# Shaping a nanobody against a CdiI immunity protein

The target is a CdiI immunity protein domain-containing protein from Mycobacteriaceae: MTDRPGITDSIAARQNMAAAVCEAFGFPREDWPMFARWAAAPLTPHDEEALYQYVDVMIAERCWKPTDDLLSHLIDLEVDGVELTADDIHRFVATLTTGAR

The starting nanobody: EVQLVESGGGVVQPGGSLRLSCAASGFVSHILIMYWYRQAAGIERELIASIGSRGSTTYVDSVKGRFTISRDNSENTMYLQMNSLRAEDTGLYYCTALIIIRRSSRILEAKFYWGQGTLVTVSS

Predicted complex (target, then binder):
Amino acid sequence: MTDRPGITDSIAARQNMAAAVCEAFGFPREDWPMFARWAAAPLTPHDEEALYQYVDVMIAERCWKPTDDLLSHLIDLEVDGVELTADDIHRFVATLTTGAR
Amino acid sequence: EVQLVESGGGVVQPGGSLRLSCAASGFVSHILIMYWYRQAAGIERELIASIGSRGSTTYVDSVKGRFTISRDNSENTMYLQMNSLRAEDTGLYYCTALIIIRRSSRILEAKFYWGQGTLVTVSS
Repeated sequence: MTDRPGITDSIAARQNMAAAVCEAFGFPREDWPMFARWAAAPLTPHDEEALYQYVDVMIAERCWKPTDDLLSHLIDLEVDGVELTADDIHRFVATLTTGAR
Repeated sequence: EVQLVESGGGVVQPGGSLRLSCAASGFVSHILIMYWYRQAAGIERELIASIGSRGSTTYVDSVKGRFTISRDNSENTMYLQMNSLRAEDTGLYYCTALIIIRRSSRILEAKFYWGQGTLVTVSS
């Protein structure tokens, strides 16, 4: 994905992507620097757990107070009657944040 | 199948204006971020502007104040308003987008899609 011509796999590019993720998911702006730090280097197991826990909290908040953002959309998303789980969502956020699988 | 289609390119005089469009079609879950690139002859493709899902924008210095990127999420369409055009703006303008797709019942993927490009010629 990041190997395509015209898109660099620099720290700055990864941090810009992390900001786009935070914007799309509606995460509070005070937390964006944390995602930028996570994007700059491979996640440690500790940081991976912190990211998962953070997203789980955000999911819970959307479940009782829906917002107009990508996270609320993903919680409600259904294809052929199948909904995403919390695990599906926070793995996806981690993948987007780091550009890794 | 997701497709991006650019339109609005053409020939204009220096100082003129053009509005480019990039429409996404097909099965689209969500578009995270959209970009405009341009490529002049003999030069590598250059990122010139980006827009996030909630309207956050970036611009390269050479187009700031002259170009405005905007986005209509209800139509999955992005626009680039190009004012005060100069000869050096001549080139093939590409849109690209990072789009969330559903690969299976529980698997999401984000993929970059590219349009074919629309030609902008600024000639005196």

Numbering runs sequentially along each chain, not by an antibody scheme. All structures and binding effects here are computed, not measured.

The nanobody's CDR3 loop covers the target's hydrophobic Met17, Leu74, Leu84 and Phe92 and reaches its Asp88. CDR1 lies against target Ala20, Leu70 and Leu96, while the CDR2 backbone hydrogen-bonds to target Glu23. Each mutant is made from, and compared with, the best design so far.

## Mutant 1

Q: What follows from changing Leu32 to Gly (CDR1), Ser53 to Gly (CDR2) and Leu108 to Val (CDR3)?

A: The mutant ranks lower and is dropped. The original side chains touch target Leu96, Ala24 and the Leu74/Leu84/Phe92 patch, respectively. Trimming them probably sacrifices packing, but the mutant cannot be placed reliably.

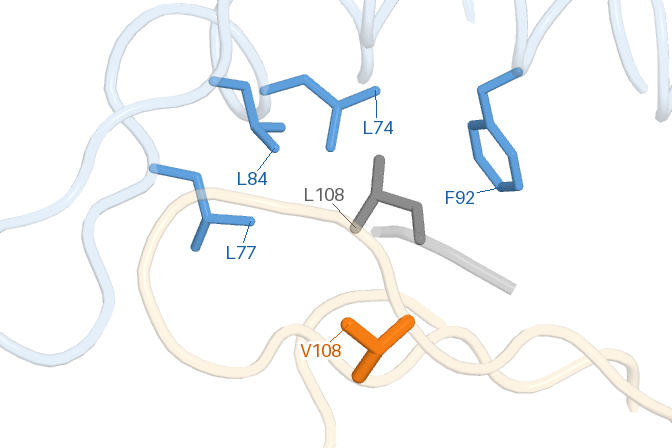
Leu108 to Val, overlaid on the earlier pose, with the old side chain gray, the new orange, and target Leu74, Leu84 and Phe92 blue. Each close-up shows one of several predicted models, with close polar atoms joined by dashes; some don't hold up in repeat predictions, and the text doesn't count them.

## Mutant 2

Q: What about Leu32 to Pro with Ile100 to Leu in CDR3?

A: The pair is expected to hurt and is discarded. Originally, Leu32 meets target Leu96, and Ile100 meets target Leu70 and Phe92. Proline may distort CDR1, or leucine may fit differently; no dependable model settles it.

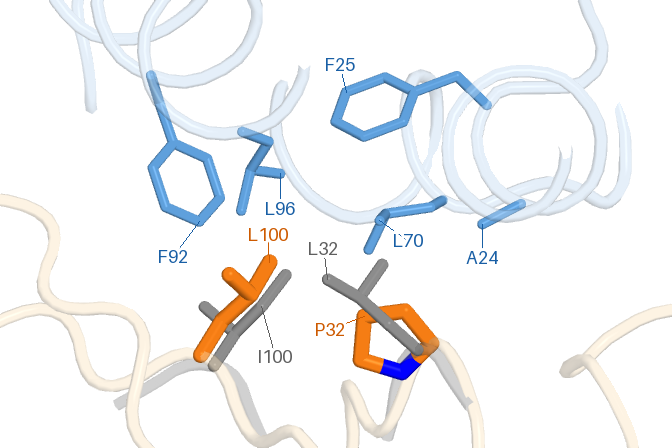
Leu32 to Pro and Ile100 to Leu, overlaid on the earlier pose near target Leu70, Phe92 and Leu96.

## Mutant 3

Q: How do Ser56 to Thr in CDR2 and Leu108 to Glu fare?

A: The calculation disfavors them, so neither stays. Threonine could preserve Ser56's backbone bond to target Glu23, whereas glutamate would bring charge into Leu108's hydrophobic patch. That is a plausible cost, though the mutant's placement is uncertain.

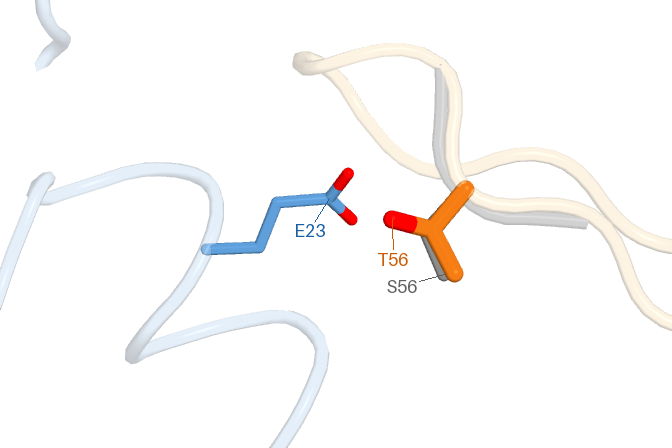
Ser56 to Thr, overlaid on the earlier pose beside target Glu23.

## Mutant 4

Q: And Ser56 to Thr with Arg106 to Ser in CDR3?

A: Binding is predicted to be weaker, and the starting design stands. Arg106 forms a salt bridge with target Asp88, packs against Val82 and bonds to Glu83's backbone. Short, neutral serine probably cannot substitute, although no trustworthy complex emerges.

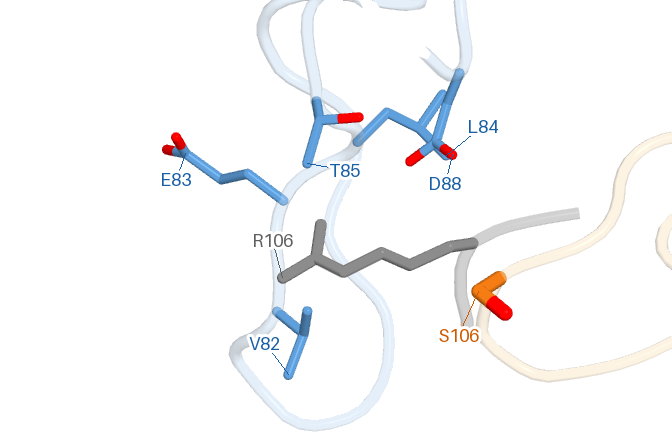
Arg106 to Ser near target Val82, Glu83 and Asp88.

## Mutant 5

Q: What if Ser56 to Thr accompanies Ile100 to Val?

A: The mutant ranks higher, and both changes carry forward. Thr56 keeps the backbone bond to target Glu23 and adds one from its side chain. Val100 leaves target Leu70 but retains Phe92. Neither change is isolated, but the result suggests that Glu108 and Ser106 are the liabilities in mutants 3 and 4.

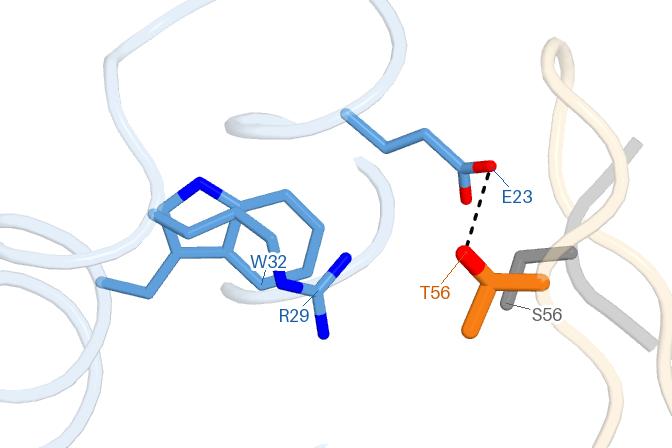
Ser56 to Thr near target Glu23, Arg29 and Trp32.

## Mutant 6

Q: What does Ser105 to Tyr do in CDR3?

A: It ranks about the same, so serine stays. The ring reaches target Val79 as well as Val82, but extra contact alone brings no computed gain.

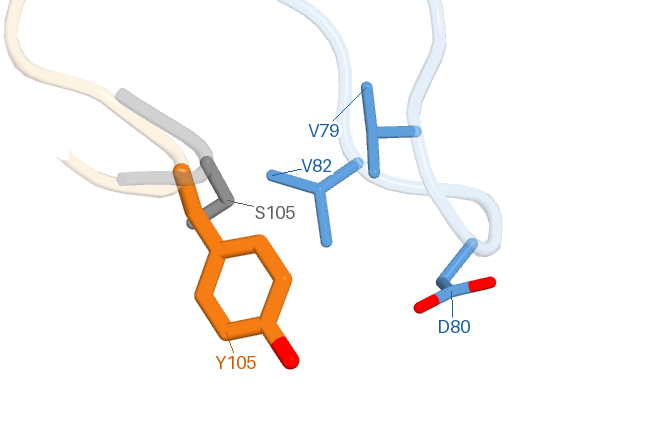
Ser105 to Tyr beside target Val79, Asp80 and Val82.

## Mutant 7

Q: How does Arg102 to Pro in CDR3 fare?

A: The mutant is predicted to bind more tightly and is kept. Arginine lies against target Leu77, Val79 and Leu84; proline retains only Leu77. The contacts do not explain the gain, though a long, charged side chain may suit these nonpolar surroundings poorly.

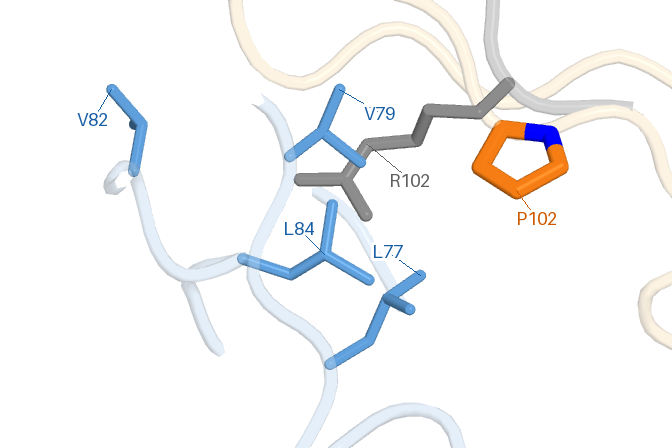
Arg102 to Pro near target Leu77, Val79 and Leu84.

## Mutant 8

Q: What is the effect of Ser53 to Ile?

A: It is computed to be unfavorable and is rejected. Isoleucine touches target Glu23 and Ala24 and bonds to Glu23 through its backbone, but loses serine's hydrogen bond to the Ala24 backbone. A side chain able to hydrogen-bond may matter here.

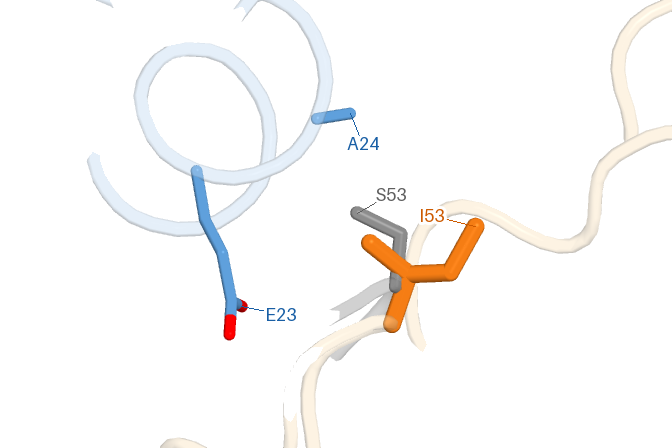
Ser53 to Ile beside target Glu23 and Ala24.

## Mutant 9

Q: What about Leu98 to Phe in CDR3?

A: It is expected to help and is adopted. Leucine contacts target Met17, while phenylalanine spans Met17 and Leu96, probably filling this hydrophobic space more completely.

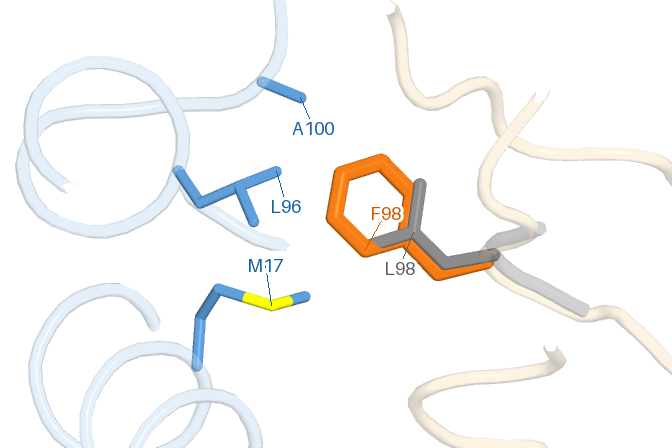
Leu98 to Phe near target Met17 and Leu96.

## Mutant 10

Q: What comes of Arg54 to Gly in CDR2 with Ser105 to Pro?

A: The calculation favors the pair, and both stay. Gly54 keeps the backbone bond to target Glu23 but gives up arginine's packing there and its bond to Asp68's backbone. Pro105 extends contact from target Val82 to Val79 and Asp80, perhaps also steadying CDR3. Binder Thr56 gains a hydrogen bond to target Arg29. The credit cannot be divided.

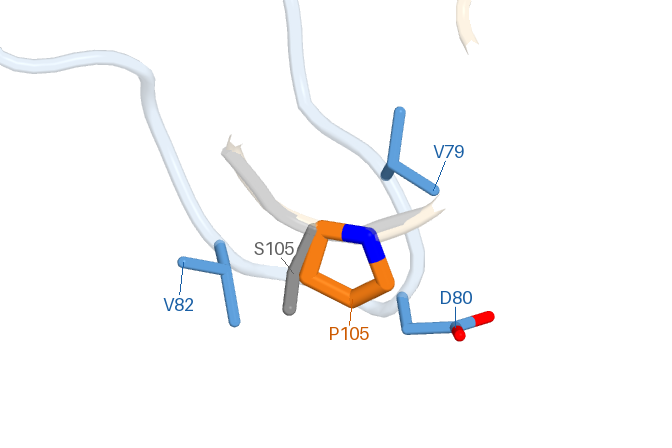
Ser105 to Pro beside target Val79, Asp80 and Val82.

## Mutant 11

Q: How does Gly52 to Lys in CDR2 fare?

A: It ranks far lower, so glycine remains. Glycine only grazes target Glu23, while lysine forms a salt bridge with it and presses against Ala24, Asp68 and Asp69. However, the nanobody shifts, and CDR1 loses contacts with target Ala20, Leu70 and Leu96. There is probably too little room for lysine.

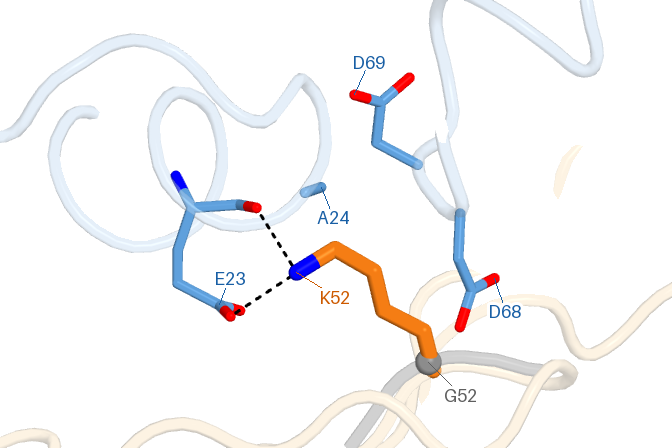
Gly52 to Lys near target Glu23, Asp68 and Asp69, with the old binder overlaid on the new pose.

## Mutant 12

Q: What about His30 to Phe in CDR1, with Pro102 to Ala and Phe112 to Tyr in CDR3?

A: Together they are computed to be favorable, and all carry forward. Phe30 adds target Ala24 to histidine's Leu70 contact. Ala102, like proline, merely brushes target Leu77 and Val79. Tyr112 keeps target Ile7 but loses Arg4 and Met17. Better CDR1 packing is one possible cause, untested alone.

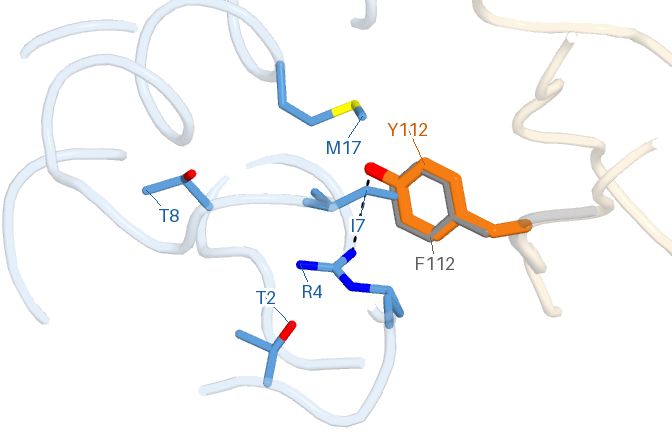
Phe112 to Tyr near target Arg4, Ile7 and Met17.

## Mutant 13

Q: What follows from Ser29 to Asp and Leu32 to Ile in CDR1?

A: Tighter binding is predicted, and both are kept. Serine hardly reaches target His73, whereas aspartate packs against it and forms a hydrogen bond. Ile32 retains target Ala24 and Leu70, trading Val21 and Leu96 for Ala20. Either the polar bond or the repacking could be responsible.

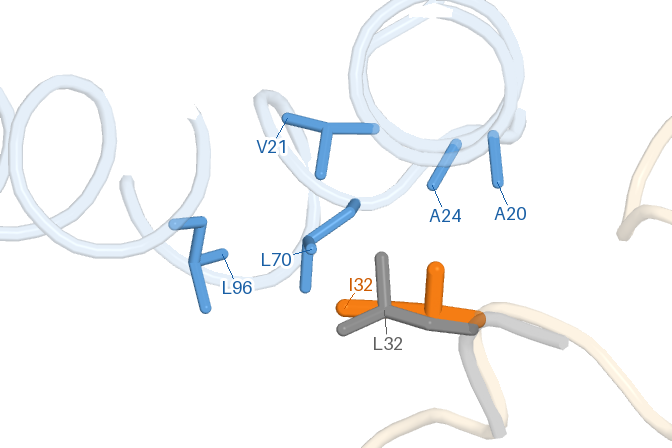
Leu32 to Ile among target Ala20, Val21, Ala24, Leu70 and Leu96.

## Mutant 14

Q: What does Thr56 to Asp do?

A: It is computed to be roughly neutral, so threonine stays. Threonine hydrogen-bonds to target Glu23 and Arg29. Aspartate forms a salt bridge with that arginine but puts negative charge beside the glutamate, so attraction and repulsion may cancel.

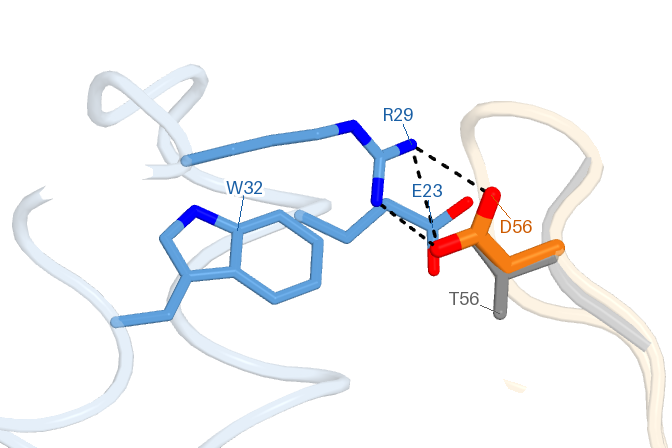
Thr56 to Asp near target Glu23 and Arg29.

## Mutant 15

Q: How do Ser53 to Tyr and Phe98 to Leu fare?

A: Predicted binding is about unchanged, and neither is adopted. Tyr53 exchanges the hydrogen bond to target Ala24's backbone for one to Asp68. Leu98 keeps target Met17 but loses Leu96, which binder Ile32 picks up. The new contacts may offset losing the phenylalanine ring.

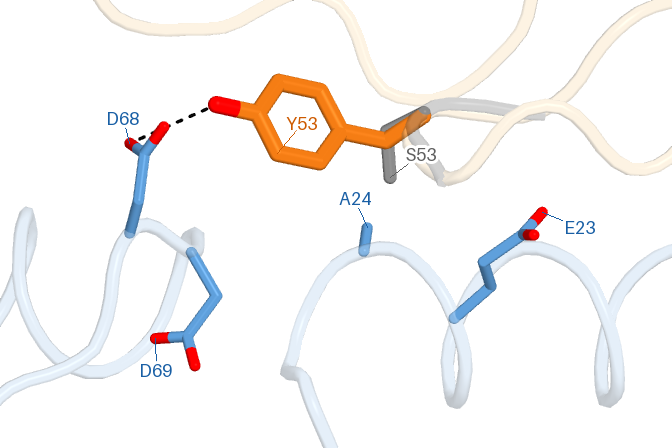
Ser53 to Tyr near target Ala24 and Asp68.

## Mutant 16

Q: What about Phe30 to Tyr with Leu108 to Tyr?

A: The pair is expected to hurt and is dropped. Tyr30 keeps the same neighbors. Tyr108 adds target Leu77, but binder Ala110 loses target Phe92. Crowding or a buried hydroxyl might be the cost, though neither change is isolated.

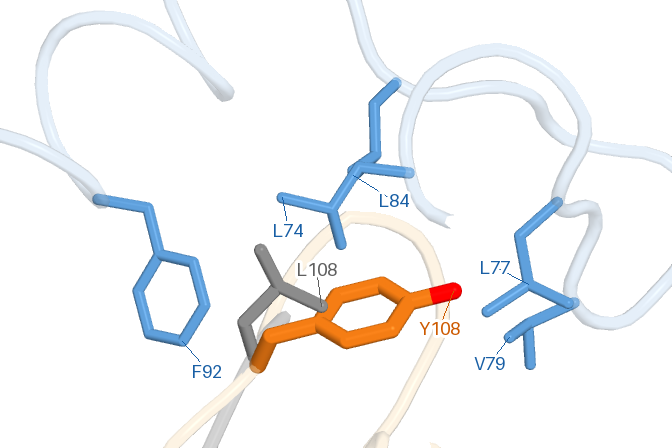
Leu108 to Tyr among target Leu74, Leu77, Leu84 and Phe92.

## Mutant 17

Q: What comes of Gly52 to Ala, Val100 to Ile and Ala102 to Arg?

A: The calculation disfavors the set, and none stays. Each gains target contacts: Ala52 with Ala20, Ile100 with Leu70, and Arg102 with Leu77, Val79, Leu84 and Val82's backbone. Yet binder Phe30 loses target Asp69, and binder Ile32 trades target Ala24 and Leu70 for Leu96. The added bulk may unsettle CDR1.

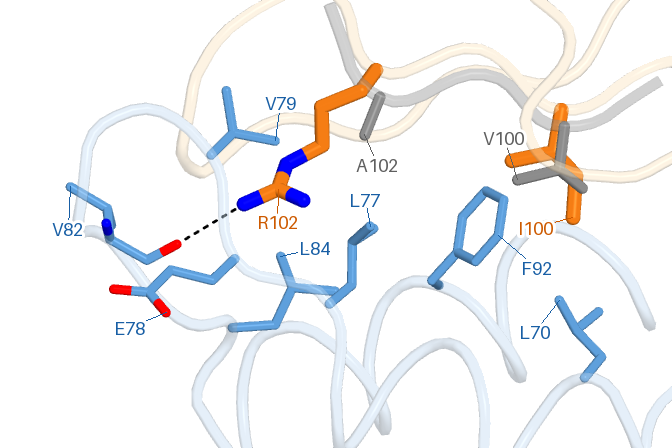
Ala102 to Arg and Val100 to Ile near target Leu70, Leu77, Val79 and Phe92.

## What this target wants

The best design overall is mutant 13, which ranks far higher than the start: EVQLVESGGGVVQPGGSLRLSCAASGFVDFIIIMYWYRQAAGIERELIASIGSGGTTTYVDSVKGRFTISRDNSENTMYLQMNSLRAEDTGLYYCTAFIVIARSPRILEAKYYWGQGTLVTVSS

Its new residues are Asp29, Phe30, Ile32, Gly54, Thr56, Phe98, Val100, Ala102, Pro105 and Tyr112.

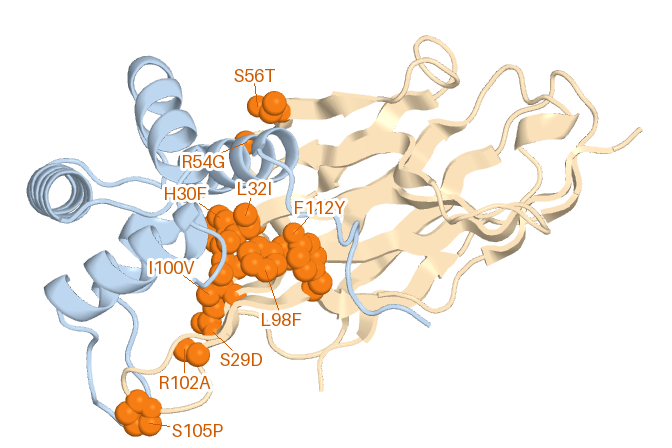
The final complex, with the target pale blue, the binder pale orange and changed side chains as orange spheres.

The predictions favor a closely fitted hydrophobic center: aromatic Phe98 across target Met17 and Leu96, aliphatic Val100 and Leu108 against target Phe92, and Phe30 and Ile32 over target Ala24 and Leu70. Compact residues at binder positions 102 and 105 suit the target loop around Val79.

Around that center, they favor matched polar partners: Asp29 for target His73, Arg106 for target Asp88, the Ser53 hydroxyl for target Ala24's backbone, and the CDR2 backbone with Thr56 for target Glu23.

They argue against bulk at binder position 52, isoleucine at 53 and arginine at 102. Less certainly, because the evidence comes from combined changes, they also disfavor glycine or proline at 32, removing Arg106, and making position 108 smaller, charged or bulkier.